The target was the regulatory protein ArsR from Fluviicola, or possibly one domain of it: MGAIKFANYPQTQIRKSDVARAVSVPARITILKEIIAEGRTNGLYLTEVLRLSQPTIHHHLMVLKSSGLIKGDYFEESYFWYLNSECENELNAISWFLED

The starting binder was an antibody Fv: VH: EVQLQESGPSLVKPSQTLSLTCSVTGDFASFMAWSWIRKFPGNKLEYMGYIGFFKKHYYHPSLKSRISITRDTSKNQHYLQLSSVTTEDTATYYCANFALSYWGEGTLVTVSA VL: DIVLTQSPATLSVTPGDSVSLSCRASQSIGRKLHWYQQKSHESPRLLIKYTSFRYSGIPSRFSGSGSGTDFTLSINSVETEDFGMYFCQQSEKKLATFGGGTKLEIK

Computed backbone of the complex, before any changes:
Amino acid sequence: MGAIKFANYPQTQIRKSDVARAVSVPARITILKEIIAEGRTNGLYLTEVLRLSQPTIHHHLMVLKSSGLIKGDYFEESYFWYLNSECENELNAISWFLED
Amino acid sequence: EVQLQESGPSLVKPSQTLSLTCSVTGDFASFMAWSWIRKFPGNKLEYMGYIGFFKKHYYHPSLKSRISITRDTSKNQHYLQLSSVTTEDTATYYCANFALSYWGEGTLVTVSA
Amino acid sequence: DIVLTQSPATLSVTPGDSVSLSCRASQSIGRKLHWYQQKSHESPRLLIKYTSFRYSGIPSRFSGSGSGTDFTLSINSVETEDFGMYFCQQSEKKLATFGGGTKLEIK
Repeated sequence: MGAIKFANYPQTQIRKSDVARAVSVPARITILKEIIAEGRTNGLYLTEVLRLSQPTIHHHLMVLKSSGLIKGDYFEESYFWYLNSECENELNAISWFLED
Repeated sequence: EVQLQESGPSLVKPSQTLSLTCSVTGDFASFMAWSWIRKFPGNKLEYMGYIGFFKKHYYHPSLKSRISITRDTSKNQHYLQLSSVTTEDTATYYCANFALSYWGEGTLVTVSA
Repeated sequence: DIVLTQSPATLSVTPGDSVSLSCRASQSIGRKLHWYQQKSHESPRLLIKYTSFRYSGIPSRFSGSGSGTDFTLSINSVETEDFGMYFCQQSEKKLATFGGGTKLEIK
């Protein structure tokens, strides 16, 4: 019975919940602010900024990616993370977390 | 990559308003915050302020009464207006992203009678 | 405002020399100190972020160190293309500030 309960929610509520979870941790707020500031980021740079291990940074990036807020791709020989251009409404909804 | 290009007049008379446009192209430019910086004769750099994606701004305290930074997201442009200029405002003006990792080519603005 | 004081103002060297450029902050900025190069008629070029992180495409002869208030940019074996102005910049506060610059010139 417990596992079946998760099928009762509309997809729009699940998406909103995923976005809310993405910004519920200070490290992920910091990552988003760095991407806004730089345009793109990478894992090594973020270990310097946050002073966290690479596995921890990777976990946070995967949570942000799963929320749809960021995308990753290769540019030349390096892998970069950047804001998903299709998420303007979601970014506006969390703008309070991203502004100083 | 993000590419920035300043445009506007190179000569402005004292007491007029200096108006510059920064045009932005390239990947990753969506949702970025944008800055203006100027370089005086003698190689002194001054951060002037920024405009965020969410249209919040920040201005250098000494410029606060004279400066306006705005943006038009649909045109991928942002703008600098500096009113009541004097010869002390003669500088090369740069637009850049908030983190100052991408810079425009710069445009020399001379304030002279 | 956070004042950044760079020294020396001018550094005259022969290609192949190794040099160090100093930047001192008027208050602690942690590791939020960044280094730029500006050659004649060019825009500033980011070299080092967060004290020691070499930016993409920057040659390994450039390195940075320091923390708190004292920071150093080192260039190991200066090349002819390295001559120009070097600026430090802090991001601890909303009001970014720059050092006065060090001019690296050929002896």

Let's look at the site, numbering sequentially along each chain. At its centre was the end of a target helix, with E34, A37 and E38, met by CDR-H3. The light chain faced the helix bearing target Y45 and E48. CDR-H1 covered target F75, Y82 and L83, and CDR-H2 followed the helix from target E88 toward E99. All structures and outcomes here were computed from the modelled interface, and none was measured.

In round one, the heavy-chain F28N/light-chain R31W variant was predicted to bind less well than the start. In CDR-H1, F28 had rested against target G39, R40, F75 and Y82, and the smaller, polar asparagine kept only Y82. In CDR-L1, tryptophan gave up arginine's salt bridge to target E48. Either loss could have been responsible.

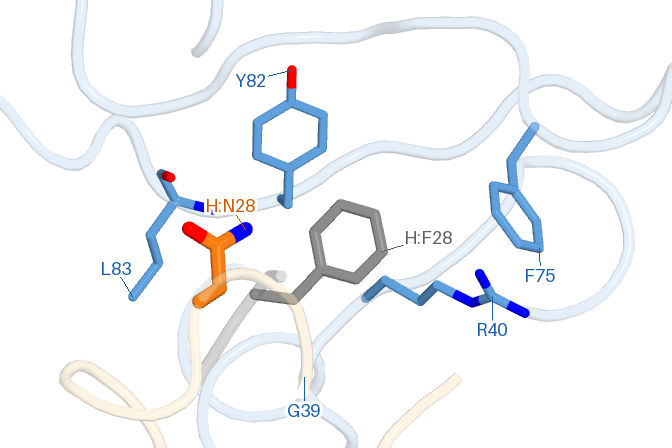
Heavy-chain F28N near target F75 and Y82, with the old side chain in gray, the new one in orange and target residues in blue. Here and below, any dashes link polar atoms that lie close in one sampled model; the description keeps to bonds found in a majority of the models.

In round two, heavy-chain A99R appeared detrimental to predicted binding. This CDR-H3 alanine had made a backbone-to-backbone hydrogen bond with target A37. Arginine gained a salt bridge to target E34 but lost that bond, which suggests that a close backbone approach mattered more than the added charge pair.

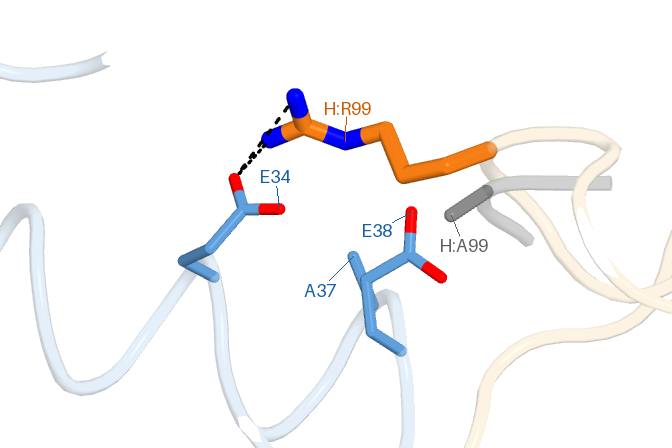
Heavy-chain A99R with target E34, A37 and E38.

With light-chain Y55W in round three, the binder was predicted to engage the target more readily, and this became the current lead. The CDR-L2 tyrosine had only grazed target E38. Tryptophan lay against both E38 and Y45, its broader ring presumably covering surface that tyrosine could not reach.

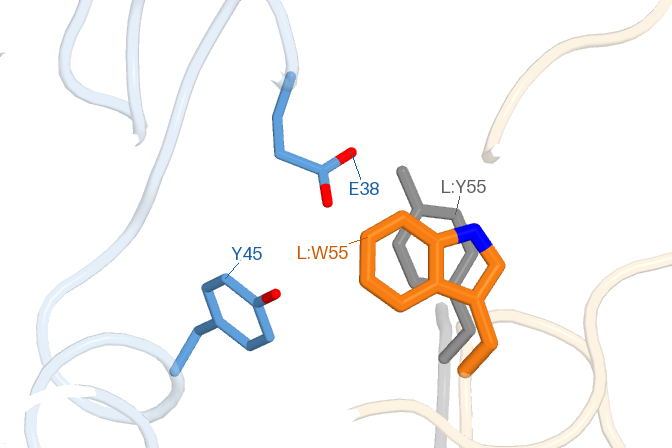
Light-chain Y55W with target E38 and Y45.

Benchmarked against that lead, round four's heavy-chain A99F/light-chain F53I ranked far lower for predicted binding. Phenylalanine at 99 lost target A37 altogether, backbone bond included. Isoleucine in CDR-L2 kept target Y45 and E48 but fell short of L44, and the salt bridge from light-chain R31 also went. Crowding at 99 was plausible, though the changes were not separated.

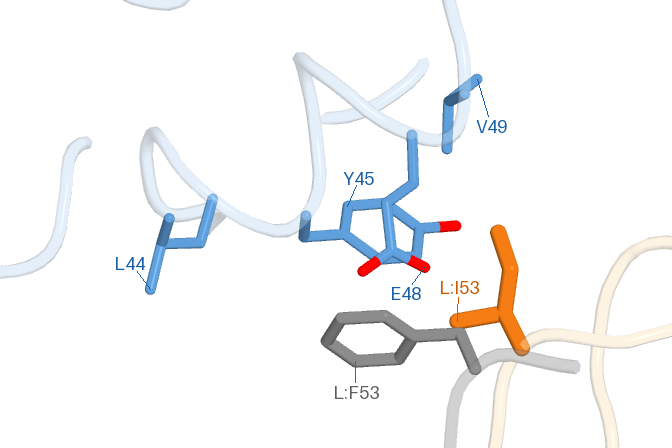
Light-chain F53I with target L44, Y45, E48 and V49.

In round five, heavy-chain F28I/Y102T produced looser modelled binding than the current lead. Isoleucine held no lasting contact where the flat ring had met target F75 and Y82, and threonine removed a faint touch on target E38 and R40. Heavy-chain N97 also lost its hydrogen bond to the backbone of target A37, so the disturbance reached the central loop.

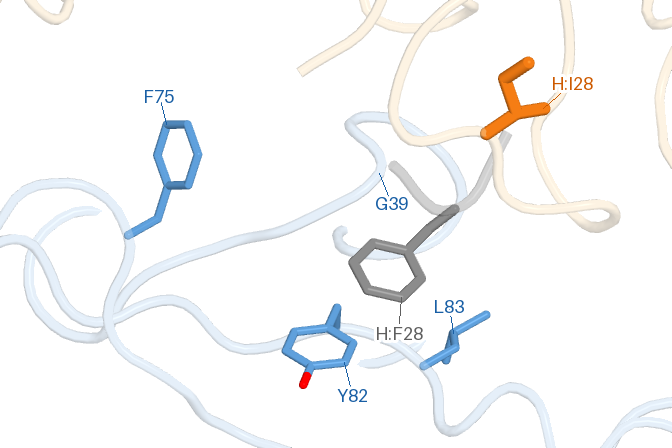
Heavy-chain F28I with target G39, F75, Y82 and L83.

Round six's heavy-chain A99Y variant was expected to bind far less well. Tyrosine hydrogen-bonded to target E34, but again the backbone bond to target A37 disappeared, and heavy-chain F31 came away from target E88 and L91. As with arginine, a large side chain seemed to gain a contact at the expense of the surrounding fit.

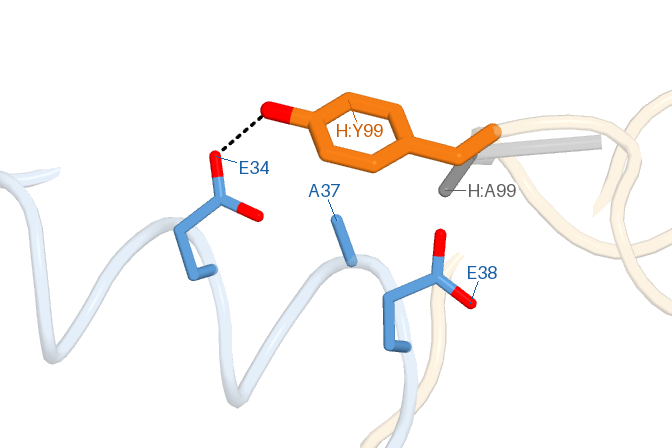
Heavy-chain A99Y with target E34, A37 and E38.

In round seven, heavy-chain F28I/F54Y/S101N appeared strongly detrimental to predicted binding. Isoleucine again lost the target's aromatic patch. In CDR-H2, F54 had lain along target L91, S95, L98 and E99, and tyrosine traded these for a hydrogen bond and contact with target N92, perhaps because its hydroxyl suited the leucines poorly. Asparagine at 101 preserved serine's bond to target E38, making it the least obvious suspect.

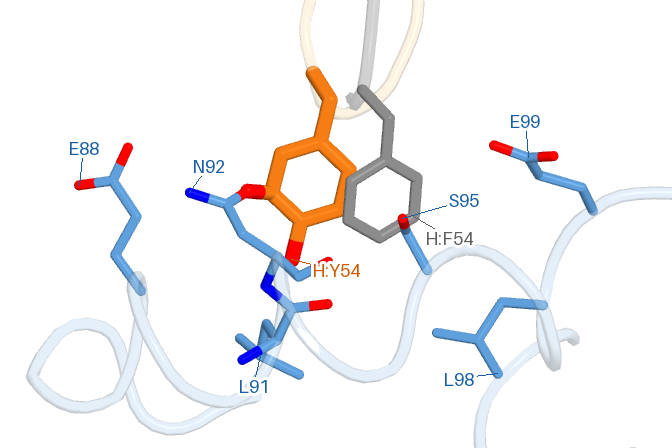
Heavy-chain F54Y with target L91, N92, S95, L98 and E99.

With heavy-chain K56Y/A99G in round eight, the binder was expected to bind more readily, and both changes entered the current lead. Tyrosine in CDR-H2 stayed against target E99, without lysine's salt bridge. Glycine kept the backbone bond to target A37, while new hydrogen bonds joined the backbones of heavy-chain A33 and target I36, and linked heavy-chain N97 to target E38. Removing the methyl group may have let the loops settle closer, although this round could not assign the credit.

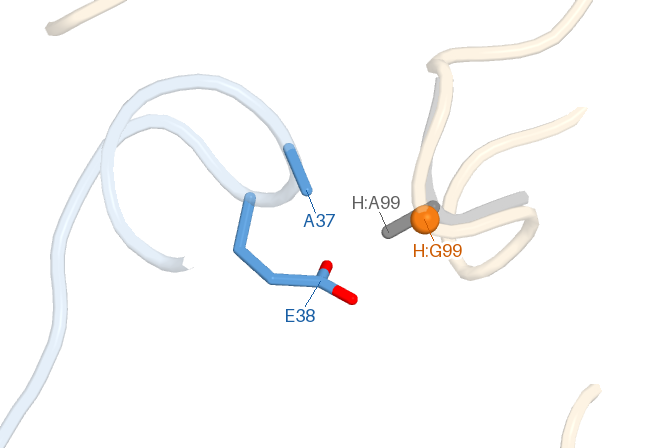
Heavy-chain A99G with target A37 and E38.

Against the current lead, round nine's heavy-chain F31M ranked about equally for predicted binding and was not adopted. Methionine in CDR-H1 kept target L83 and S85 but let go of E88 and L91. A flexible hydrophobic side chain apparently sufficed, even with less reach.

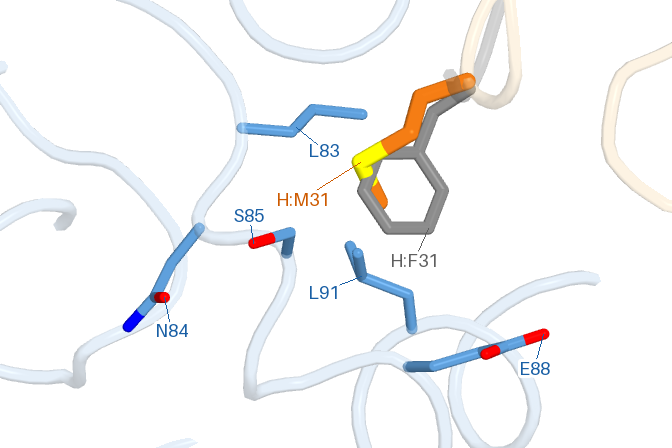
Heavy-chain F31M with target L83, S85, E88 and L91.

In round ten, heavy-chain F28M/light-chain Y50Q gave looser computed binding. Methionine retained target G39 and Y82 but lost R40 and F75. Glutamine in CDR-L2 still touched target Y45 and V49, yet lacked tyrosine's hydrogen bond to target E34. Both rings had been doing work that their replacements only partly reproduced.

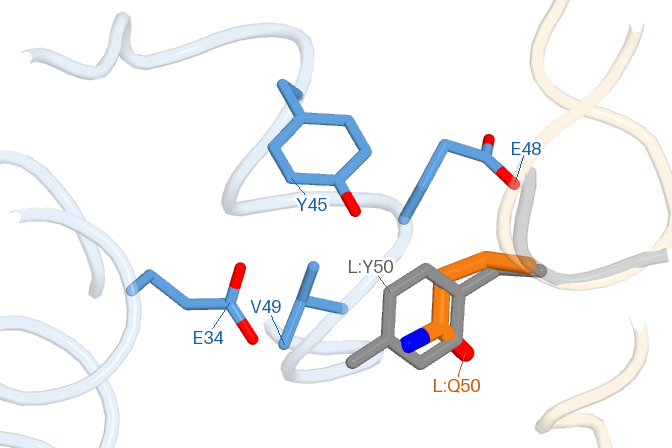
Light-chain Y50Q with target E34, Y45, E48 and V49.

Round eleven's variant, heavy-chain A29L/F98L with light-chain S52D, was predicted to bind better and became the current lead. The local contacts do not explain why. Position 29 stayed off the target, leucine at 98 touched target A37 as phenylalanine had, and aspartate in CDR-L2 put a like charge near target E48. Farther away, heavy-chain F53 and F54 gained backbone hydrogen bonds to target E99, so the benefit may have been indirect.

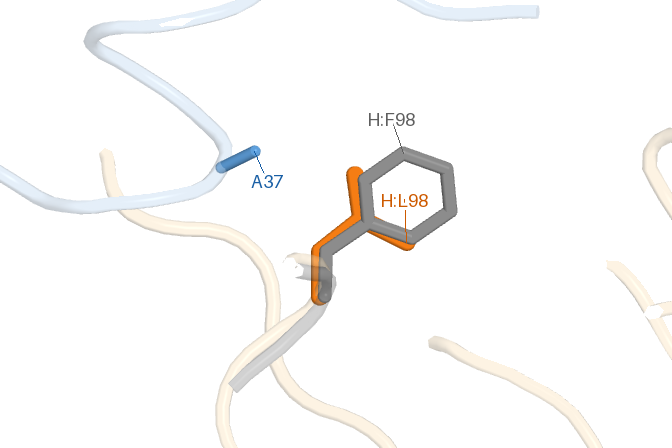
Heavy-chain F98L with target A37.

In round twelve, heavy-chain F31I/F53Y/S101Y appeared very harmful to predicted binding. Isoleucine at 31 reached only target L83. Tyrosine at 53, in CDR-H2, shifted from target E88 to L91, and the backbone bonds to target E99 vanished. Tyrosine at 101 merely brushed target E38, where serine had hydrogen-bonded. The bond to target I36 went too, suggesting a broadly poorer fit.

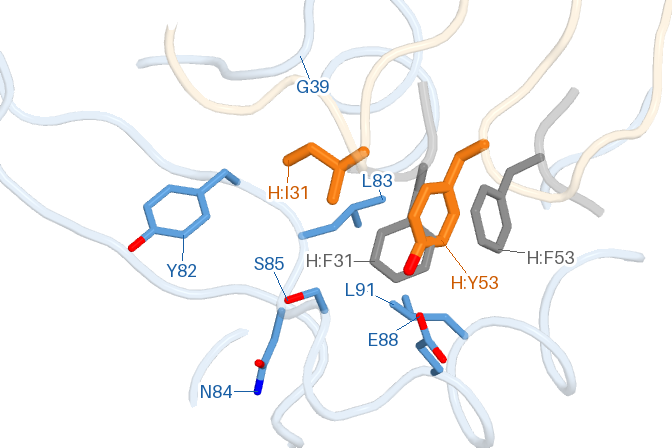
Heavy-chain F31I/F53Y with target L83, S85, E88 and L91.

With heavy-chain Y56H/N97R in round thirteen, the binder was predicted to bind less readily. Histidine kept target E99 but lost tyrosine's contacts with W96 and D100. In CDR-H3, asparagine had bonded to target E38 and the backbone of A37, whereas arginine bonded to the backbone of E38 and formed no salt bridge. The bond to target I36 was also lost, perhaps because the longer side chain crowded the centre.

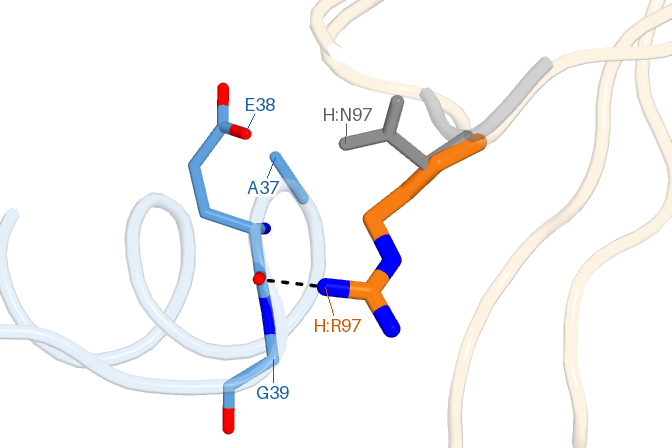
Heavy-chain N97R with target A37, E38 and G39.

In round fourteen, heavy-chain Y56K ranked about level with the current lead for modelled binding, so tyrosine stayed. The restored lysine touched target E99 and hydrogen-bonded to the backbone of target D100, while heavy-chain F53 and F54 lost their bonds to E99. Those bonds were apparently replaceable. The tie also hinted that glycine had driven round eight's gain, though the background had since changed.

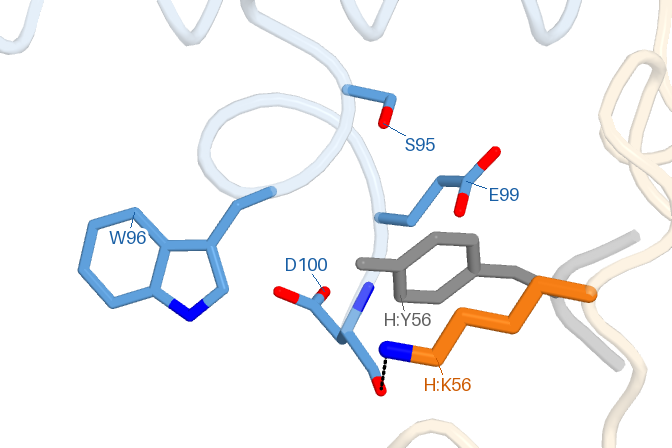
Heavy-chain Y56K with target W96, E99 and D100.

Round fifteen's heavy-chain F28Y/light-chain D52H produced roughly equivalent predicted binding and was not kept. Tyrosine preserved the contacts with target G39, R40 and Y82, though not F75, consistent with a preference for a ring here. Histidine replaced the like-charge pairing at target E48 with a hydrogen bond, yet the pair brought no net gain.

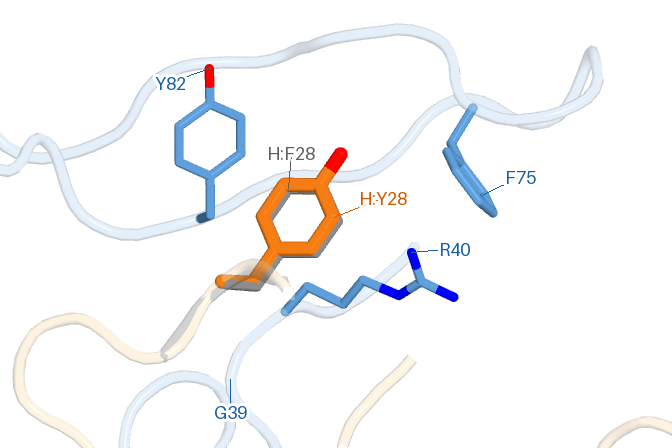
Heavy-chain F28Y with target G39, R40, F75 and Y82.

In round sixteen, the heavy-chain D27Q/light-chain D52Q variant was predicted to bind about as well, leaving the current lead in place. Glutamine in CDR-H1 touched target F75 just as aspartate had. The light-chain glutamine hydrogen-bonded to target E48, but once more, relieving the apparent repulsion brought no evident benefit.

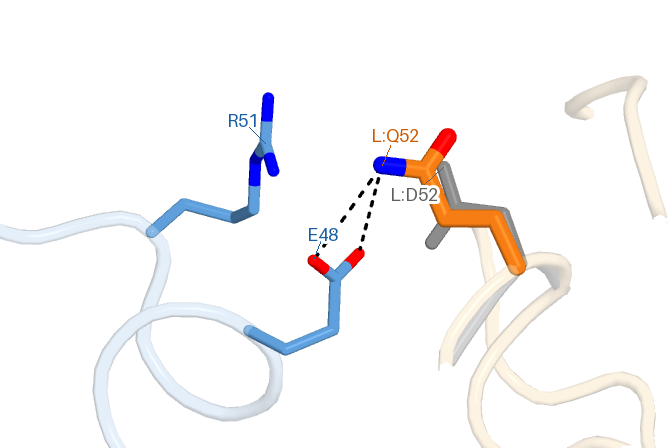
Light-chain D52Q with target E48 and R51.

In round seventeen, heavy-chain F31V/Y50I/F53Y appeared unfavorable for predicted binding. Valine reached only target L83, and isoleucine in CDR-H2 gave up a slight contact with target D100. Tyrosine at 53 again moved from target E88 to L91 and lost its backbone bond to E99. As in round twelve, a short branched residue at 31 accompanied F53Y, so their effects could not be told apart.

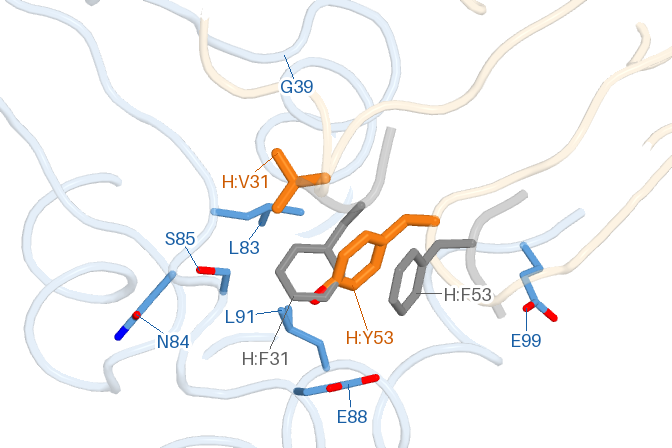
Heavy-chain F31V/F53Y with target L83, E88, L91 and E99.

The best design overall was therefore the one from round eleven, carrying heavy-chain A29L/K56Y/F98L/A99G and light-chain S52D/Y55W. Its predicted binding was far better than the start's, with a confidently modelled interface.

Here is its sequence: VH: EVQLQESGPSLVKPSQTLSLTCSVTGDFLSFMAWSWIRKFPGNKLEYMGYIGFFKYHYYHPSLKSRISITRDTSKNQHYLQLSSVTTEDTATYYCANLGLSYWGEGTLVTVSA VL: DIVLTQSPATLSVTPGDSVSLSCRASQSIGRKLHWYQQKSHESPRLLIKYTDFRWSGIPSRFSGSGSGTDFTLSINSVETEDFGMYFCQQSEKKLATFGGGTKLEIK

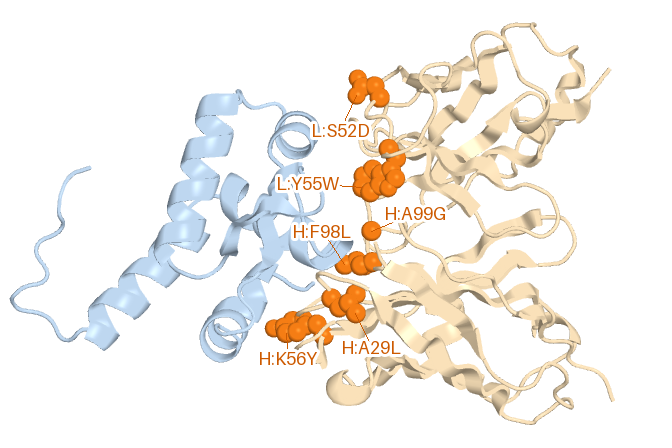
The whole final complex, with the target in pale blue, the binder in pale orange and side chains that differ from the start as orange spheres.

So what did this target want? Most clearly, the predictions favored a close backbone approach to target I36 and A37, with glycine, or at least something small, at heavy-chain 99. Around target E38, they favored compact hydrogen-bonding residues at heavy-chain 97 and 101, and a broad tryptophan at light-chain 55 that also covered target Y45.

On the flanks, the best models kept an aromatic at heavy-chain 28 against target Y82, phenylalanine or methionine at heavy-chain 31 over target L83, and phenylalanines at heavy-chain 53 and 54 along the helix from target E88. They also kept light-chain Y50 bonded to target E34, light-chain F53 against target L44 and Y45, and light-chain R31 paired with target E48. Except for heavy-chain 31, these flanking preferences came from combined changes and are less certain. Heavy-chain 27 and 56 and light-chain 52 seemed more tolerant.

The predictions argued against bulk at heavy-chain 99 and, more tentatively, against short branched residues at heavy-chain 28 and 31 or added hydroxyls at heavy-chain 53 and 54. Acidic as this site was, a new salt bridge or hydrogen bond did not make up for losing the close fit at target A37.